Designing a nanobody against a protein adenylyltransferase

The target was a protein adenylyltransferase from Eubacteriales, possibly a single domain of it. Its site was a helical surface flanked by loops, mixing hydrophobic and charged side chains. All structures and binding outcomes here were predicted by computer, and none was measured.

Target sequence: MFSKYDVYTTVQSMYCYPDTDVLINKLDIRDKAELKQAEEEFTAVKQMALLQEPIKGRFTKTHLFRIHRFLFEDVYPFAGHIRKEQISKGDTMFYPPDLIDRELERVFKTIHSKKLLAEQDEEKRIQNLSQTMAELNIIHPFREGNGRSTRELIRCMALEYGLHINWGNTDRETLINAAIAAVDDDMAFCDVLRQCIEKKDT

Starting nanobody: QVQLVESGGGLVRTGGSLRLSCAASGSVTFILMAKWYRQAPGLQREWIATILNNGFKFYASSVEGRFTGSRENEETVYLYLNNLEPEDTAVYYCEVFILSTLRYYWGQGTQVTVSS

Modelled complex:
Amino acid sequence: MFSKYDVYTTVQSMYCYPDTDVLINKLDIRDKAELKQAEEEFTAVKQMALLQEPIKGRFTKTHLFRIHRFLFEDVYPFAGHIRKEQISKGDTMFYPPDLIDRELERVFKTIHSKKLLAEQDEEKRIQNLSQTMAELNIIHPFREGNGRSTRELIRCMALEYGLHINWGNTDRETLINAAIAAVDDDMAFCDVLRQCIEKKDT
Amino acid sequence: QVQLVESGGGLVRTGGSLRLSCAASGSVTFILMAKWYRQAPGLQREWIATILNNGFKFYASSVEGRFTGSRENEETVYLYLNNLEPEDTAVYYCEVFILSTLRYYWGQGTQVTVSS
């Protein structure tokens, strides 16, 4: 219930250029709005590639790291690496950096030990996806790009069920509201998942 | 297998211009992203430009305004080098991300030498 860690509002982030809130990047961009636009354009190219051929993996923390690296490697030096500083968003404090690795291991081990991918019931499949998505959301393992990398991993998990997710069927506000609710309810993504799951192959 | 060929380097006087070419060969290829780098003797490789398939272009501050990237077609990109200075002397490389393989490929490099 209580966190023993201080919430850091970053006066100077180790990930930002000195005296700025602009993330250090491989494009030499020093303006926040320009960086946001560049990041969106680069990741859109990479997301299009993933629709063509998803990154294959065994649903481990390494699989998540490979997804994040692929999406962000052309923009950020931290792509594919667990963050080393505390972050928060609104009133949500994410996991302390020194606990991230252990908690990722726990989440992914549960997928295998409880055989979540062998589930045959469609409602339970959606619940498994929502639970995994909610757990990864509160861990927030990266300095930036947690939403996009988590959604891609969940899309890969859904493919194991024969379910095709189109994240274009929802919007940013809906995803943000579900993520906020997911802090206290790991089923909070179920409605978004139902909205985004398209018909199964016949 | 995809092979990447850079060309267009050479010797040019200060203030001159060159057009570098980066062409993917092999079976059907579609360049999603083309990146240009350069490496001067004894220095680390420096990123200088990126051209995305959607038309967006990004430049390092050291070359912005002087260098222009463009896409000729799905398999070929150019880098126009204008107002060259001796400090621009380097081997220039392109790295491309190819849709059909989802992999990065490097060229062998092309030498640019700028004399005073």

Residues are numbered sequentially along each chain, without an antibody numbering scheme. Every swap was in the nanobody, and each variant was built from and compared with the parent sequence, the best design up to that point.

The first variant combined T50I in CDR2 with Y104F in CDR3. T50 rested on target F42, while Y104 hydrogen-bonded to target K46, E73 and D74. Once both swaps were made, the predicted grip was far looser, and no reliable pose emerged. Phenylalanine lacks tyrosine's hydroxyl, a plausible cost beside charged residues, though T50I may have contributed.

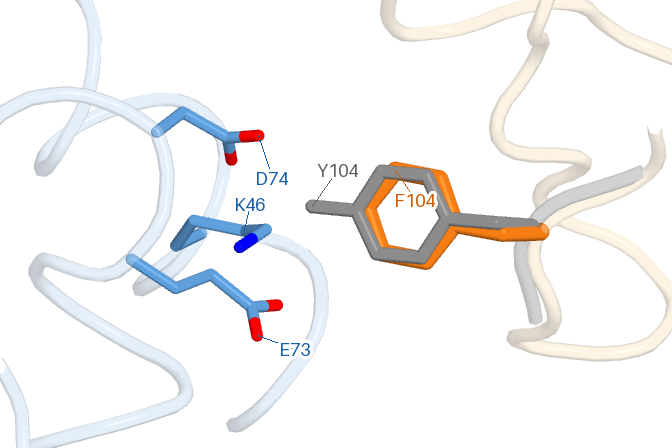
Y104F overlaid on the parent's pose near target K46, E73 and D74, with the old side chain gray, the new one orange and target residues blue. Only one of the repeated predictions is pictured each time, with dashes for its possible hydrogen bonds; the text counts only contacts that most of the models share.

Next came N53V in CDR2, where asparagine grazed target V45 and M48. This mutant looked like an improvement in the prediction and became the parent sequence. Valine also only brushed those residues, so contacts did not explain the gain, although a nonpolar side chain may suit such hydrophobic neighbors.

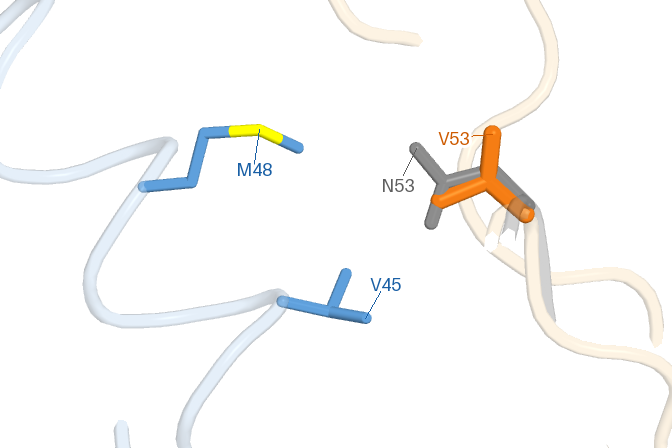
N53V beside target V45 and M48.

N54T and L102Q followed together. N54 in CDR2 hydrogen-bonded to target E41, and L102 in CDR3 lay against target A49 and E53. Introduced into this binder, the pair was a large improvement for predicted binding and was carried forward. T54 merely skimmed E41 and V45, but Q102 hydrogen-bonded to the backbone of A49 and E53 and touched F70. Binder V53 and L99 also settled against target M48 and A49, respectively. Glutamine's amide may have anchored the loop, but neither swap was tested alone.

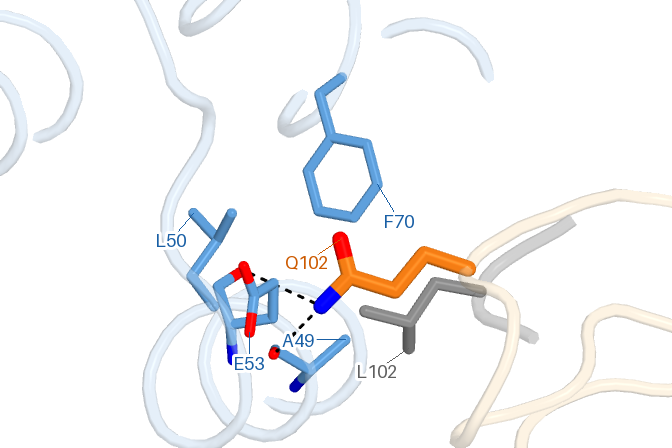
L102Q with target A49, L50, E53 and F70.

Another variant paired F56Y in CDR2 with L99E in CDR3. F56 leaned on target E41, and L99 on target A49 and Q52. When these went in, predicted affinity fell, so the parent sequence stayed. Y56 added contact with Q37, whereas E99 kept Q52 but lost A49. A negative charge near target E53 may have been unwelcome.

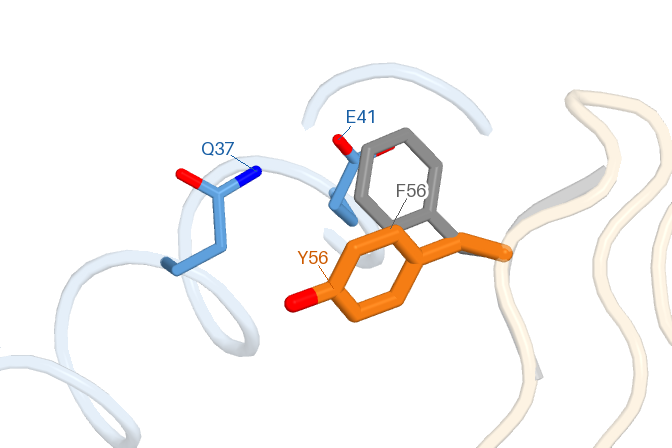
F56Y with target Q37 and E41.

Q102I replaced the glutamine that bonded to the target backbone at A49 and E53. With this swap, the binder was predicted to hold more loosely than the parent sequence. Isoleucine still touched A49 and F70, and binder T54 gained a hydrogen bond to E41. The lost backbone bonds were a likely cost, and a bulky, branched replacement apparently offered too little in return.

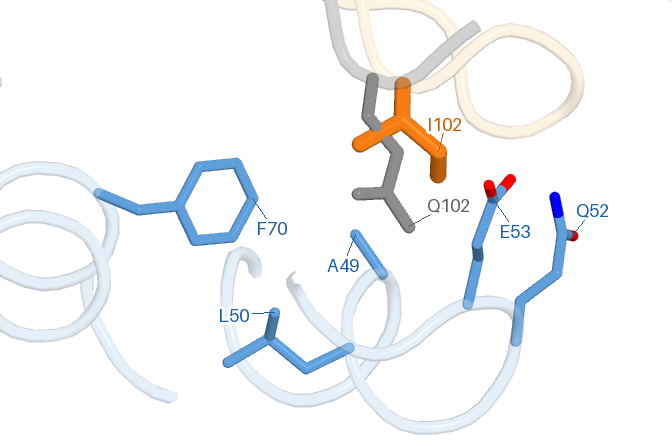
Q102I among target A49, L50, Q52, E53 and F70.

L52Y was then combined with Y104F. L52 in CDR2 sat across target E41, F42 and V45, and Y104 still bonded to K46, E73 and D74. The mutant looked like a long step backward in the model, with no dependable pose. A ring at 52 may have crowded the helix, but the missing hydroxyl at 104 was an equally possible cause.

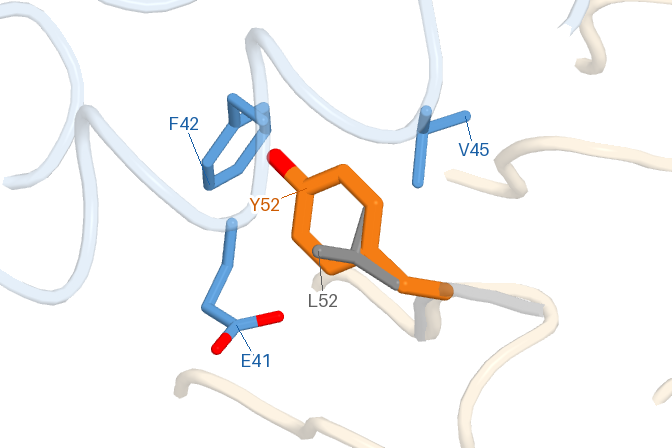
L52Y overlaid on the parent's pose near target E41, F42 and V45.

L32W, T54N, F56R and L99V came as a set. L32 in CDR1 touched target V45, T54 skimmed E41 and V45, F56 met E41, and L99 met A49 and Q52. Together they were a severe setback for predicted binding, and the binder could not be placed with confidence. Tryptophan may have been too large at 32, though the blame could not be assigned.

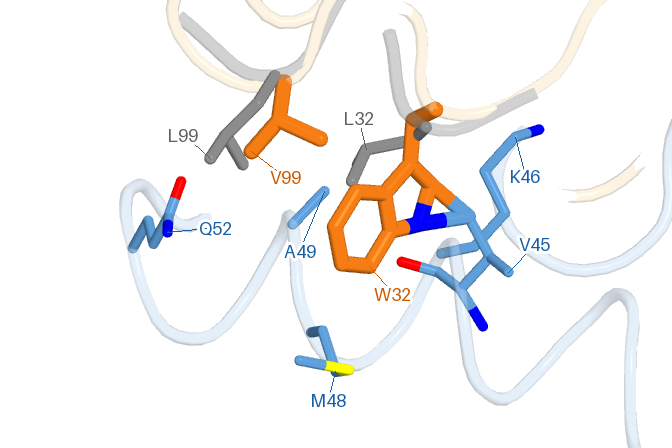
L32W and L99V with target V45, K46, M48, A49 and Q52.

K35I and Y104I changed CDR1's salt bridge to target D74 and the tyrosine that bonded to K46, E73 and D74. With both in the binder, predicted affinity dropped sharply and no convincing pose remained. Isoleucines would leave this charged patch without either polar partner, a likely reason for the loss.

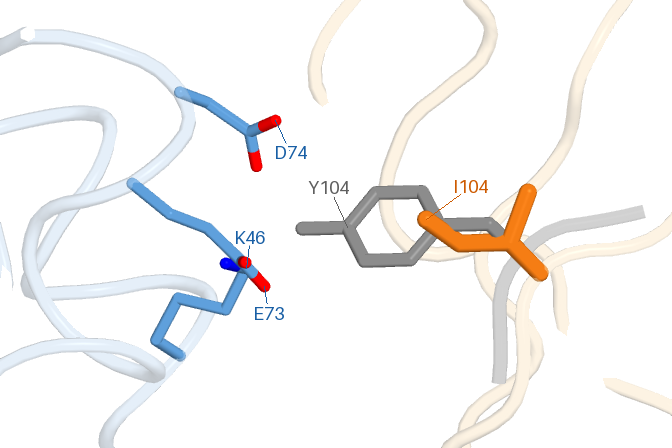
Y104I with target K46, E73 and D74.

The next variant carried F56Y, F58I, F97L and Q102A. In CDR2, F56 touched target E41, and F58 touched A38 and F42. In CDR3, F97 covered target K46, A49 and F70, while Q102 held its backbone bonds. Once these were made, the modelled grip tightened, and this became the parent sequence.

Y56 now spread over target Q37, A38, E41 and F42, and I58 reached L27 and I29 while keeping F42. L97 retained K46 and F70, and A102 nestled against A49 and E53. Elsewhere, binder M33 gained V45 and T54 bonded to E41, while L99 lost A49 and Y104 lost E73. Smaller side chains may have let the binder reseat itself, offsetting glutamine's lost bonds, but no single swap could take the credit.

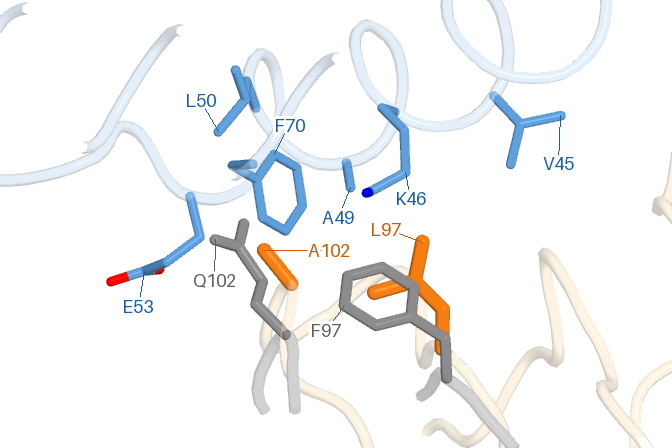
Q102A and F97L with target V45, K46, A49, L50, E53 and F70.

L32N and K35N were tried together in CDR1. L32 lay on target V45 and A49, and K35 formed its salt bridge with D74. Computationally, the mutant looked like a wash, and the parent sequence was kept. N32 hydrogen-bonded to the V45 backbone, N35 hardly reached D74, and binder E95 sat near that like-charged residue. The new bond may have balanced the lost bridge, which was evidently dispensable in this combination.

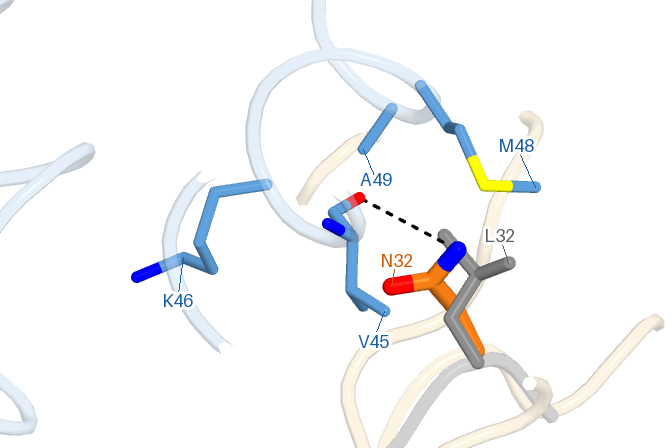
L32N with target V45, K46, M48 and A49.

Y56F was paired with L99R. Y56 spanned target Q37, A38, E41 and F42, and L99 touched Q52. The pair was neutral for predicted binding and was not adopted. F56 kept all but F42, R99 only grazed A49 and Q52, and binder L32 gained M48. This suggested that the ring at 56 mattered more than its hydroxyl.

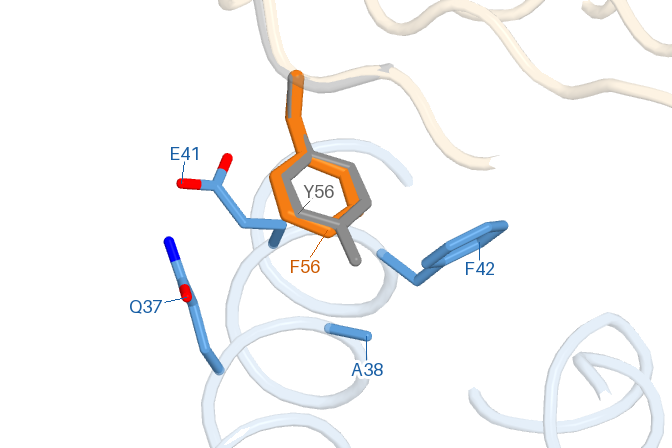
Y56F with target Q37, A38, E41 and F42.

L32Y, L52R, L99I and Y104I were introduced together. L32 contacted target V45 and A49, L52 contacted E41, F42 and V45, L99 met Q52, and Y104 bonded to K46 and D74. When these went in, computed affinity fell steeply, leaving no trustworthy pose. Extra bulk at 32, a charge against hydrophobic residues at 52 and the lost tyrosine were all plausible causes.

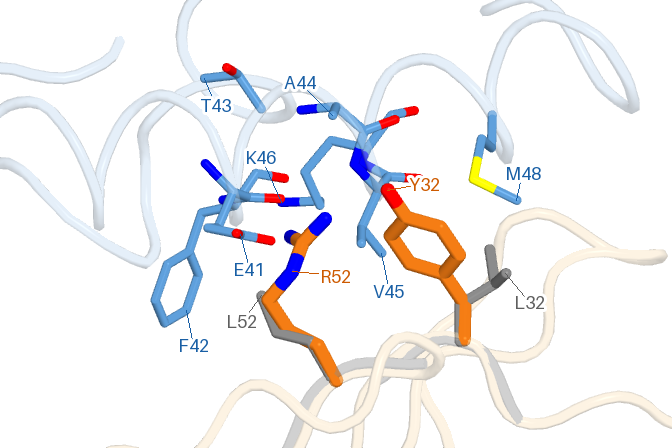
L32Y and L52R overlaid on the parent's pose near target E41, F42, T43, A44, V45, K46 and M48.

Another set comprised L52K, I58L, L97F and Y104F. L52 and Y104 had those same contacts, I58 touched target L27, I29 and F42, and L97 touched K46 and F70. With these swaps, the predicted hold was far weaker, and the pose was unresolved. Lysine might have paired with E41, but could also have buried its charge against F42 and V45. Because 104 changed too, the cause remained uncertain.

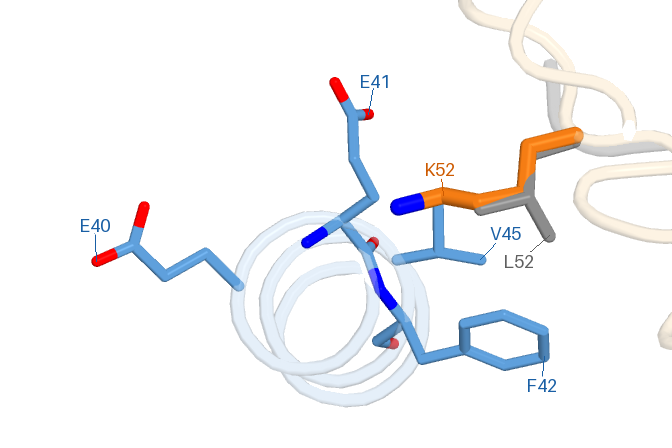
L52K overlaid on the parent's pose near target E40, E41, F42 and V45.

L32V, I58L, L99F and S100T all kept their residues' broad character. L32 rested on target V45 and A49, I58 on L27, I29 and F42, and L99 on Q52, while S100 in CDR3 brushed Q52 and E53. This mutant looked like a step backward in the prediction. V32 traded A49 for M48, L58 lost F42, F99 gained M48 and A49, and T100 only skimmed E53. Losing F42 may have outweighed the added contact at 99.

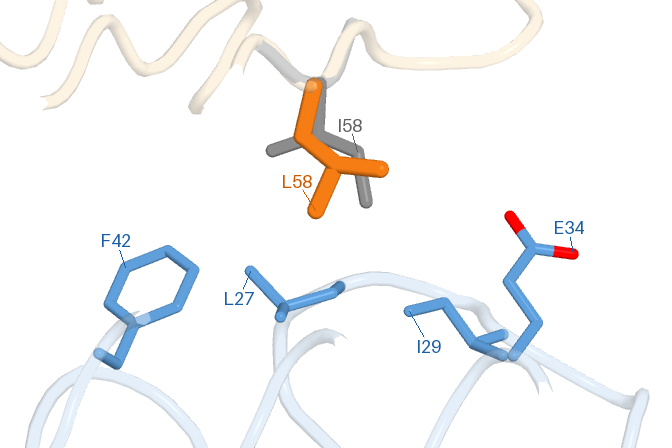
I58L with target L27, I29, E34 and F42.

L32P and Y104I replaced the leucine on target V45 and A49 and the tyrosine bonded to K46 and D74. They were a setback for predicted binding, although a pose survived. P32 kept only V45, I104 made no lasting target contact, and binder E95 lay close to D74. Losing the tyrosine's bonds probably hurt, though proline may also have constrained CDR1.

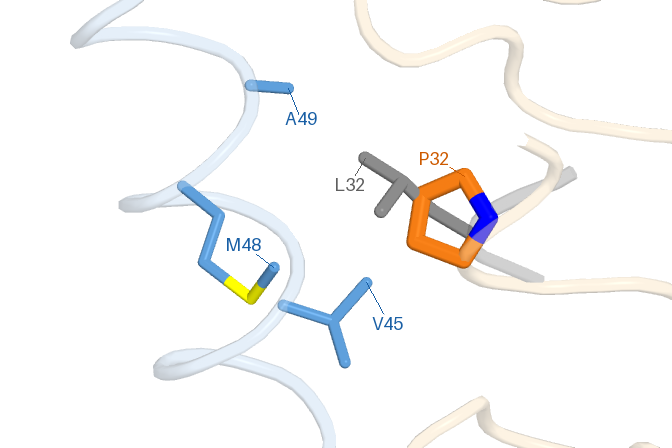
L32P with target V45, M48 and A49.

The best design overall was therefore the parent sequence carrying N53V, N54T, F56Y, F58I, F97L and L102A. It was predicted to bind far better than the start, with a confidently modelled interface.

Final nanobody: QVQLVESGGGLVRTGGSLRLSCAASGSVTFILMAKWYRQAPGLQREWIATILVTGYKIYASSVEGRFTGSRENEETVYLYLNNLEPEDTAVYYCEVLILSTARYYWGQGTQVTVSS

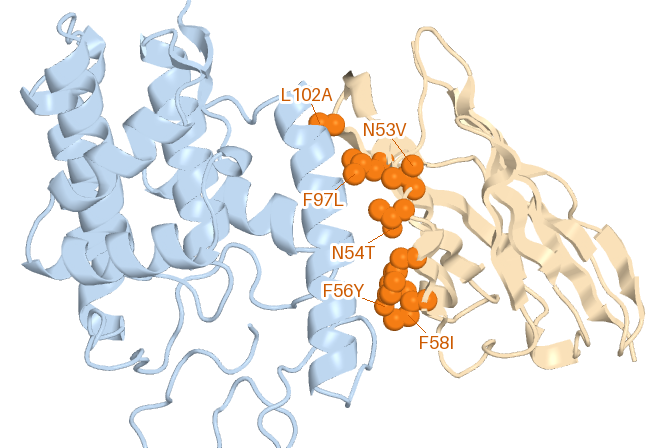
The final complex, with the target pale blue, the binder pale orange and side chains that differ from the start as orange spheres.

Against this target, the predictions favored hydrophobic coverage of F42 and V45 by binder L32, M33, T50 and L52, with valine nearby at 53. They favored an aromatic ring at 56 along target Q37 to E41, with T54 bonding to E41. Isoleucine at 58 reached target L27 and I29 alongside framework W47, while leucine at 97 covered K46 and F70. Beside target A49 and E53, position 102 did well with backbone-bonding glutamine or, among other swaps, small alanine, and less well with isoleucine.

At the charged edge, the predictions favored Y104 bonding to target K46 and D74, supported by the more negotiable K35 salt bridge. Every variant that replaced Y104 fared worse, though each carried other swaps. The same caveat applies to the other changes the predictions suggested avoiding: large rings at 32, bulky or charged residues at 52, leucine at 58 and glutamate at 99.